User: The target is a DUF4160 domain-containing protein from Cyanophyceae, possibly just one domain of it: MPLVLKDQKRNLYVYIYPNDHEPSHVHVFVGRKKSWDQGNIKISLGDNENAPEIIIVDPNIETKLIKEALLLIANNQDLLLEKWRSIHDKKEMDDGGSDG

The starting binder is a nanobody: QVQLQESGGGLVQPGGSLRLSCAASGSILGYILIGWYRQAPGKQREPVAISTRDGDTDYAEPVKGRFTISRDNAQNKVYLQMNSLKPEDTAVYYCWLLARSGLSQSWGQGTQVTVSS

Computed backbone of the complex, before any changes:
């Protein structure tokens, strides 16, 4: 289930995909994702030394929403990093064999 | 991509004020977001204030009501007025701009703010 955080007041929905690779990042949609080509904002989660940063902004996304998405991710960085690790550590364990 | 240089940092007592300036080497009108980040020792760099070109502005919760971002488009400057400073505001403060095209981010070199009695 790729939805990991939502801000209903701002209609922002945050997804982490199991098949995405480093650096740790999220996809922020205006409204729940309904189609593969729906506009979104890709934001790196950063780490101990680095703040979240915008990677890609699809055309036609309102600048106010870009600002709000960035702040939503920054305010929830620790939670989102935990969710990234949970999803990708589990995937790594499944991919690399469950006994090892 | 413009070059950014911060100034105005320094040592100040709790409750004091500082005004940070950020000089850009060229026009800031091409950037969709302007902002300030800070990084305290042992912590990650975090956004403090971010504003759209139209002036729609948000602040991190710890600084709301105390800090004000502003700009001078004619002089290509961005400012951060910091009032009622607290020891937890001690950090290196970085000016930041985001362009929509190419998603290029411009960072300044940082200016140290130290709040200590």

Where does it sit?

Model: Mainly against the target helix that carries T63, K64, K67, E68, L70 and L71, and on the neighboring strand from E53 to V57. The binder's L33 in CDR1 and I50, T52, D56 and D58 in CDR2 gather around target K67. Its framework P47 rests on target L71 and A74, while CDR3 reaches the strand and the following loop. Numbering runs sequentially along each chain, without an antibody numbering scheme.

All structures and binding outcomes here are computational estimates, and none has been measured. Each mutant of the binder is compared with the parent sequence, the best design up to that point.

User: What does T52N do?

Model: T52N ranks far lower than the starting sequence. The binder's T52 lies against target T63 and K67. Asparagine replaces its methyl and hydroxyl with a longer polar amide, which may fit less snugly, but the mutant has no reliable predicted pose to check that against. The parent sequence stays.

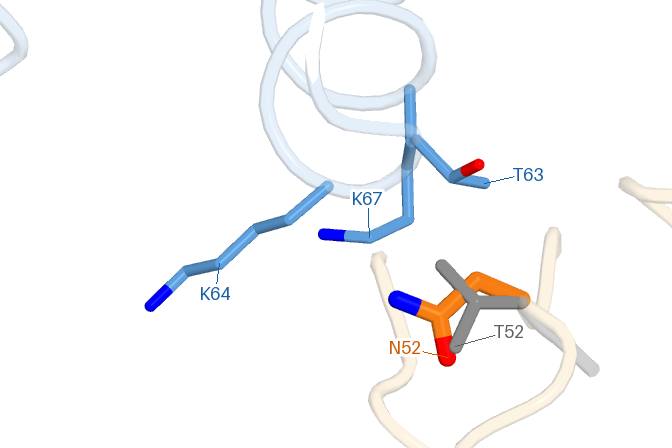
T52N overlaid on the parent pose near target T63, K64 and K67, with the old side chain gray, the new one orange and target residues blue. The close-ups each come from a single predicted structure, whose polar contacts are dashed; a bond that most other predictions lack is treated as absent in the text.

User: How about I50Q with D58Y?

Model: The pair underperforms badly in silico and is dropped. Binder I50 and D58 both touch target K67 and L71, and D58 forms a salt bridge with the lysine. Glutamine makes a hydrophobic contact polar, while tyrosine removes the charge and adds bulk. The model cannot place this mutant with confidence, and either mutation could be responsible.

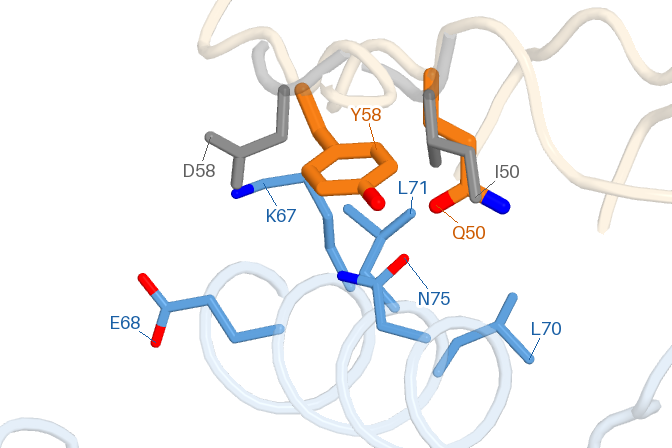
I50Q and D58Y overlaid on the parent pose near target K67, E68, L70, L71 and N75.

User: And T57A with D58S?

Model: This mutant is expected to be a stronger binder and becomes the parent sequence. Binder D58 paired with target K67 but also sat close to the negative E68. The small, neutral S58 hydrogen bonds to both, so relief from repulsion plausibly outweighs the lost salt bridge. Binder T57 had no stable contact, and A57 only grazes K67, though this pair alone cannot divide the credit.

Elsewhere, binder L98 leaves target I54, binder R100 loses its hydrogen bond to the target I61 backbone, and the binder's own K64 comes near the like-charged target R10.

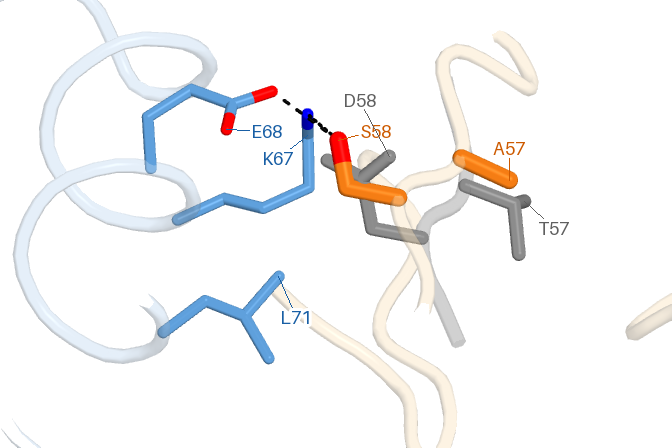
T57A and D58S with target K67, E68 and L71.

User: What does T52N do on this new parent?

Model: It again ranks much lower and is not kept. The parent's T52 still lies against target T63 and K67, and the asparagine mutant again has no dependable pose. The changes at binder positions 57 and 58 do not make it tolerable.

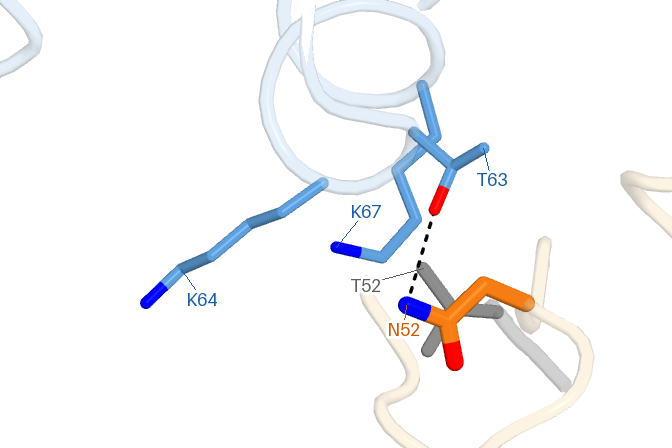
T52N with target T63, K64 and K67.

User: What about D56E?

Model: D56E is expected to be a weaker binder, so aspartate stays. In the parent sequence, binder D56 forms salt bridges with target K64 and K67. Glutamate keeps only the K64 pairing, which suggests that its extra methylene moves the charge away from the spot between the lysines. A hydrogen bond gained from binder Q105 to target E53 does not compensate.

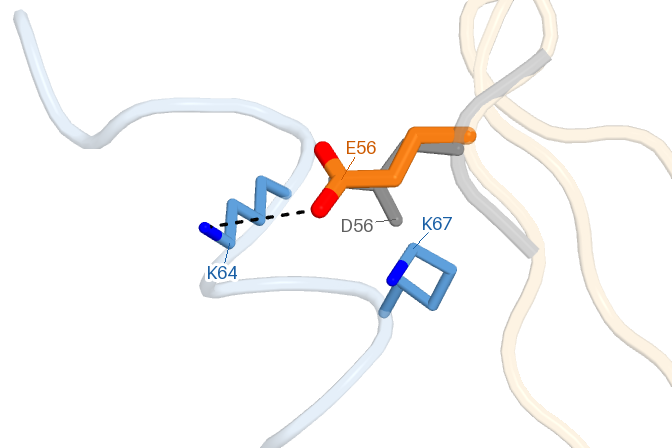
D56E with target K64 and K67.

User: And I50W together with S58W?

Model: That combination ranks far below the parent sequence and is set aside. Binder I50 nestles against target K67, L70 and L71, while S58 hydrogen bonds to K67 and E68. Two tryptophans may crowd this face of the helix, and the serine hydroxyl is gone too. Without a trustworthy pose, that remains an inference.

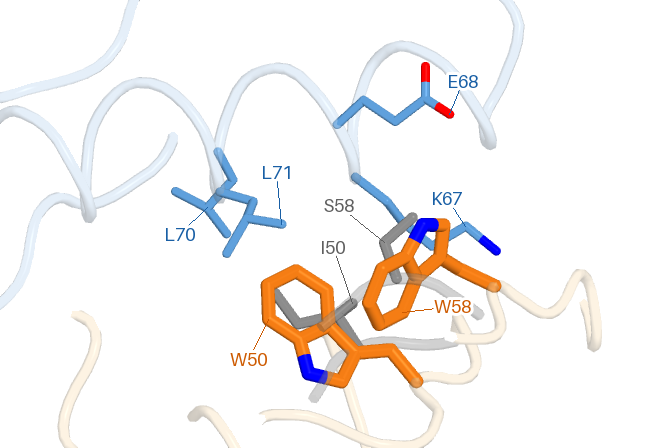
I50W and S58W with target K67, E68, L70 and L71.

User: How does I32A with D56G fare?

Model: It is predicted to be a much weaker binder and is not carried forward. Binder I32 only brushes target T63 and I66, whereas D56 pairs with K64 and K67. Losing that carboxylate is the more obvious cost, but shrinking I32 could also matter, and the mutant's placement is too uncertain to tell.

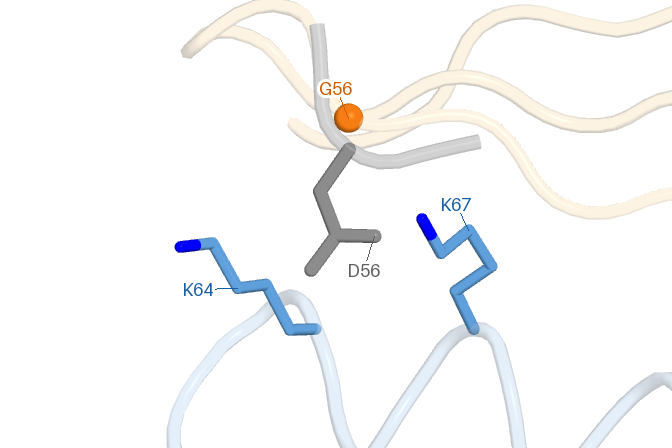
D56G with target K64 and K67.

User: What happens with S58V?

Model: S58V underperforms by a wide margin in silico, and serine stays. Valine has no hydroxyl to hydrogen bond with target K67 and E68, and it would put a branched, nonpolar group beside their charges. That is a likely explanation, although no convincing pose emerges.

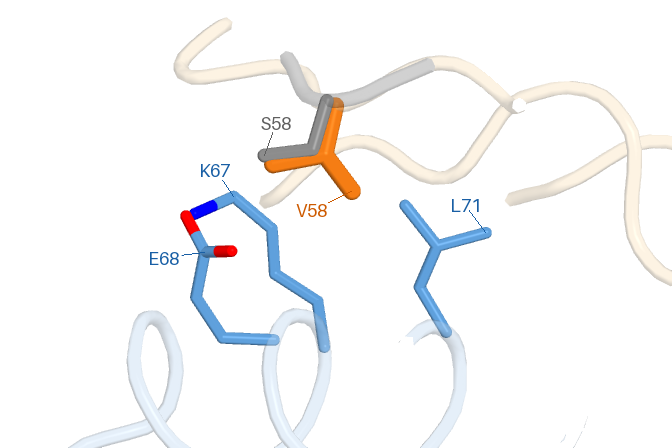
S58V with target K67, E68 and L71.

User: And L33F with S58T?

Model: This mutant ranks much lower, so neither mutation is kept. Binder L33 sits against target T63 and K67, where a rigid ring may not fit. Threonine retains the hydroxyl that S58 offers to K67 and E68 but adds a methyl. The pose is unresolved, and the pair cannot show whether threonine alone would be tolerated.

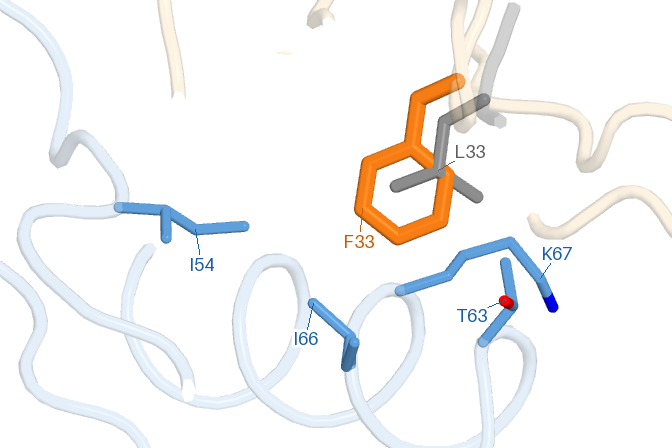
L33F with target I54, T63, I66 and K67.

User: What about I32R?

Model: I32R is expected to be a far weaker binder and is discarded. Binder I32 makes only glancing contact with target T63 and I66, and the mutant has no reliable pose, so the contacts do not explain a drop this large. A long, charged side chain may suit the spot poorly or disturb CDR1 itself.

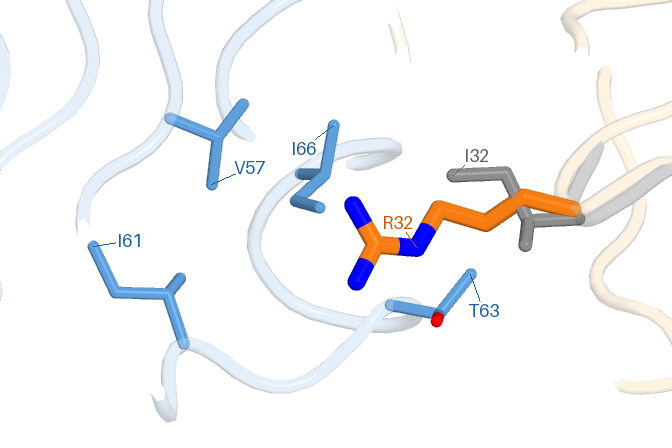
I32R overlaid on the parent pose near target V57, I61, T63 and I66.

User: What does Q105R do?

Model: Q105R outperforms the parent sequence in silico and replaces it. In the parent, this CDR3 glutamine simply rests against target E53. Arginine keeps that contact, adds a salt bridge to E53 and hydrogen bonds to the target I54 backbone. Binder L103 also settles onto target I54 and I55, and binder R100 regains its bond to the I61 backbone. Matching the strand's negative charge appears to help seat the whole loop.

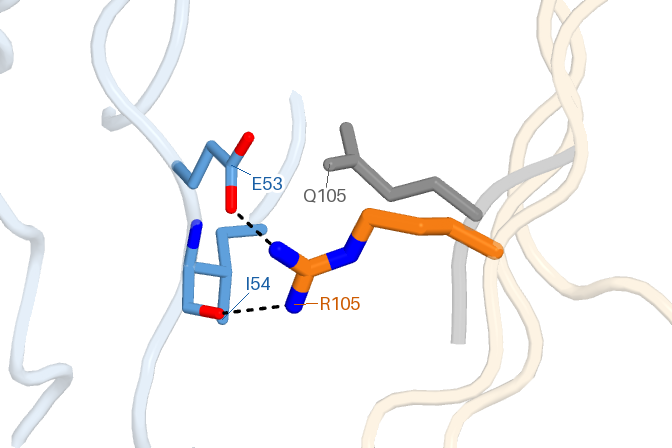
Q105R with target E53 and I54.

User: And T52N with R105 in place?

Model: Now T52N ranks about level with the parent sequence, which is retained. Binder N52 touches and hydrogen bonds to target T63 but gives up threonine's contact with K67. Binder D56 gains packing against K67, while binder L33 loses T63. Only Q105R separates this mutant from the previous T52N attempt, so a better anchored CDR3 may make the swap tolerable. The effect of a mutation can depend on the rest of the sequence.

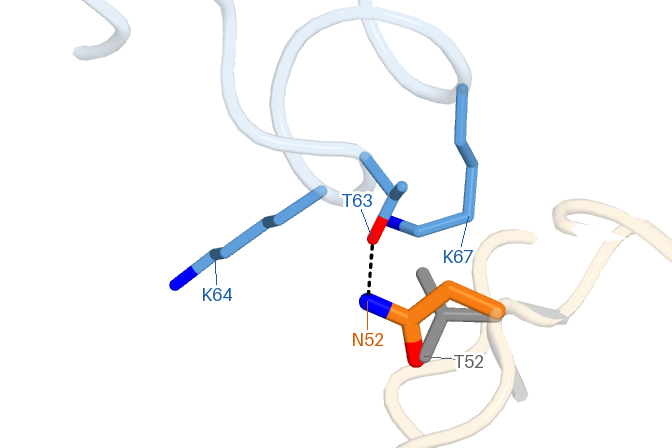
T52N with target T63, K64 and K67.

User: How about S51T?

Model: S51T performs about the same in silico and is not adopted. Binder S51 only skims target K67, and threonine makes no lasting contact, so little changes at the interface.

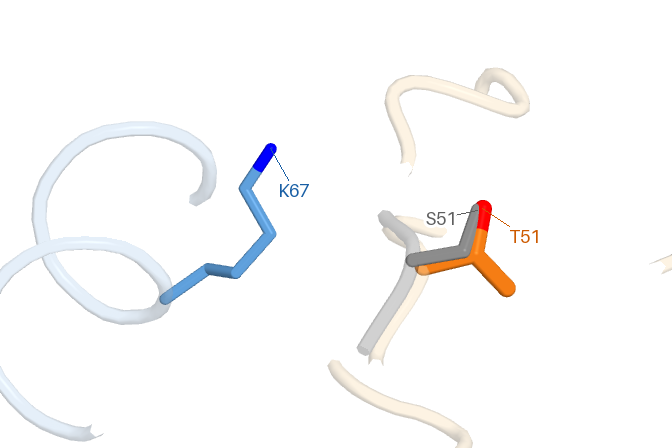
S51T with target K67.

User: And R105K?

Model: R105K is expected to bind about as well as the parent sequence, which keeps its arginine. Lysine preserves the packing and salt bridge with target E53 but loses the hydrogen bond to the I54 backbone. This suggests that positive charge matters more here than the backbone bond.

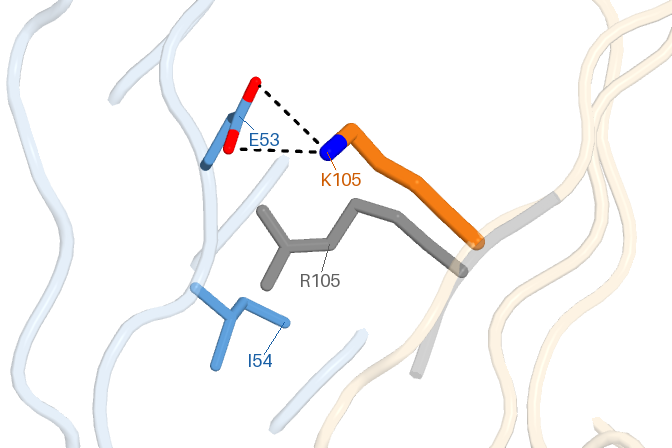
R105K with target E53 and I54.

User: What if S58D restores the original aspartate?

Model: S58D ranks far lower, and serine remains. Aspartate recovers its salt bridge with target K67 and its contact with L71, and binder L98 returns to target I54. But serine's hydrogen bonds disappear, and a negative charge is back beside target E68. Since A57 is unchanged, this mutant isolates position 58 and supports D58S as a source of the earlier gain. A salt bridge can be a poor trade when a like charge sits next door.

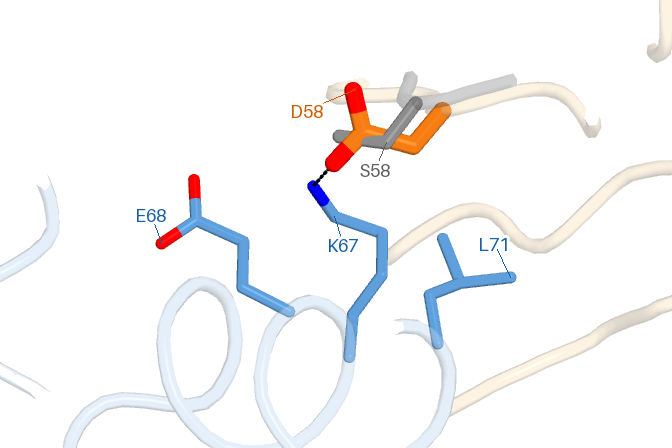
S58D with target K67, E68 and L71.

User: What about L33H with T52H?

Model: The double mutant strongly underperforms in silico and is rejected. Binder L33 and T52 both lie against target T63 and K67. Polar rings at both positions may disrupt that close fit, but no pose is predicted with confidence and the two effects cannot be separated.

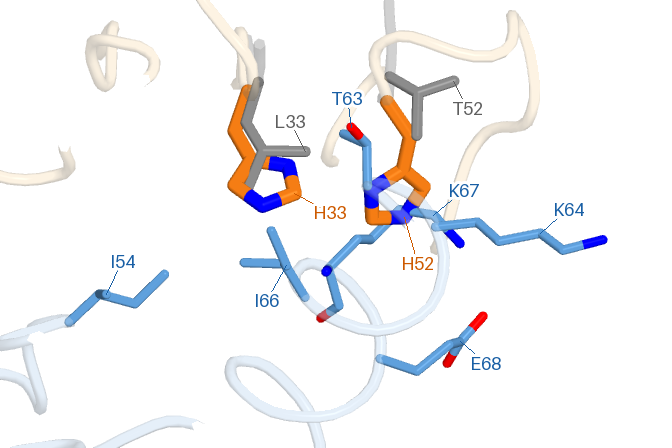
L33H and T52H overlaid on the parent pose near target T63, K64, I66 and K67.

User: And S51L with S58M?

Model: A much weaker binder is expected, so the parent sequence stands. Binder S51 has only marginal contact with target K67, while S58 hydrogen bonds to K67 and E68. Methionine cannot replace that hydroxyl, which fits the S58V result, though leucine could also strain CDR2. The mutant's position on the target is uncertain.

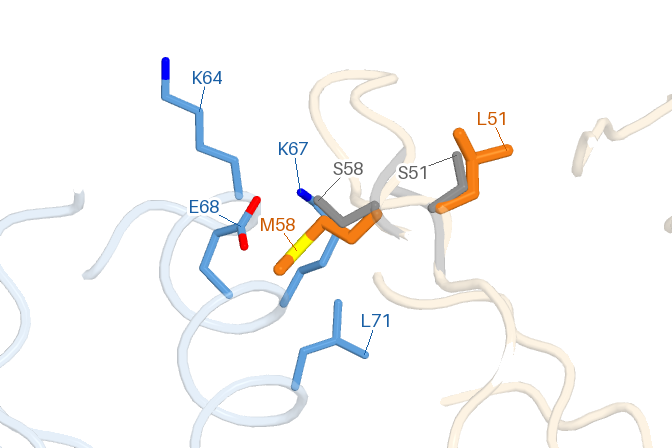
S51L and S58M overlaid on the parent pose near target K64, K67, E68 and L71.

User: What does Y59N do?

Model: Y59N ranks higher and becomes the parent sequence. At binder position 59, tyrosine and asparagine alike make only faint contact with target L71. The neighboring S58 stops packing against K67 but keeps its hydrogen bonds. These contacts do not explain the gain, which may be an indirect effect on CDR2.

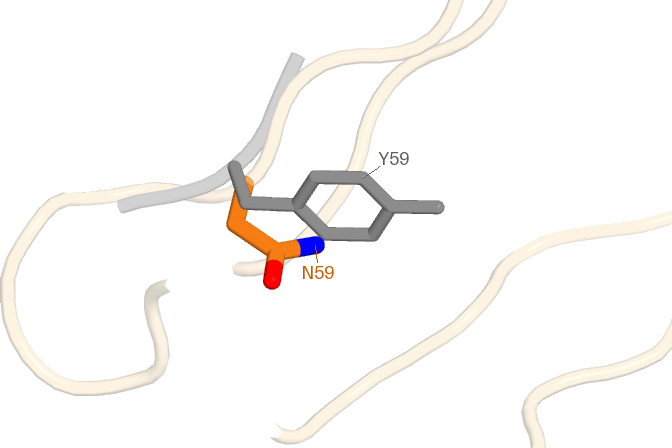
Y59N, with no target residue close enough to be drawn.

User: Which design is best overall?

Model: The one carrying T57A, D58S, Y59N and Q105R, which ranks far above the start and has a confidently predicted interface: QVQLQESGGGLVQPGGSLRLSCAASGSILGYILIGWYRQAPGKQREPVAISTRDGDASNAEPVKGRFTISRDNAQNKVYLQMNSLKPEDTAVYYCWLLARSGLSRSWGQGTQVTVSS

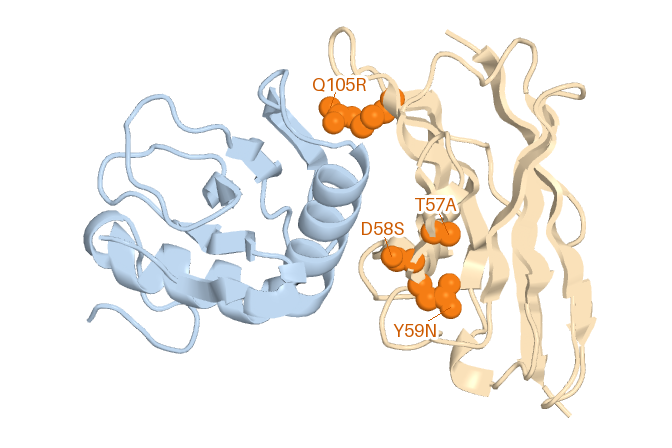
The final complex, with the target pale blue, the binder pale orange and side chains that differ from the start as orange spheres.

User: So what does this target want from a binder?

Model: On the helix, the predictions favor aspartate at binder position 56, reaching target K64 and K67, and a small, neutral serine at 58, hydrogen bonding to K67 and E68. Around them, binder L33, I50 and T52 supply compact packing, although the evidence for L33 and I50 comes only from double mutants. Binder P47 and W96 cover target L71 and L70, respectively, but are never varied.

On the strand, the predictions favor arginine or lysine at binder position 105, opposite target E53. Binder L103 lies along target I54 to V57, and R100 holds the I61 backbone. Away from the main contacts, asparagine is favored over tyrosine at binder position 59, for unclear reasons.

They disfavor a negative or nonpolar side chain at binder position 58, lengthening D56, arginine at 32, and combinations that bring bulky rings against the helix. Asparagine at 52 is at best neutral, and only with R105 present.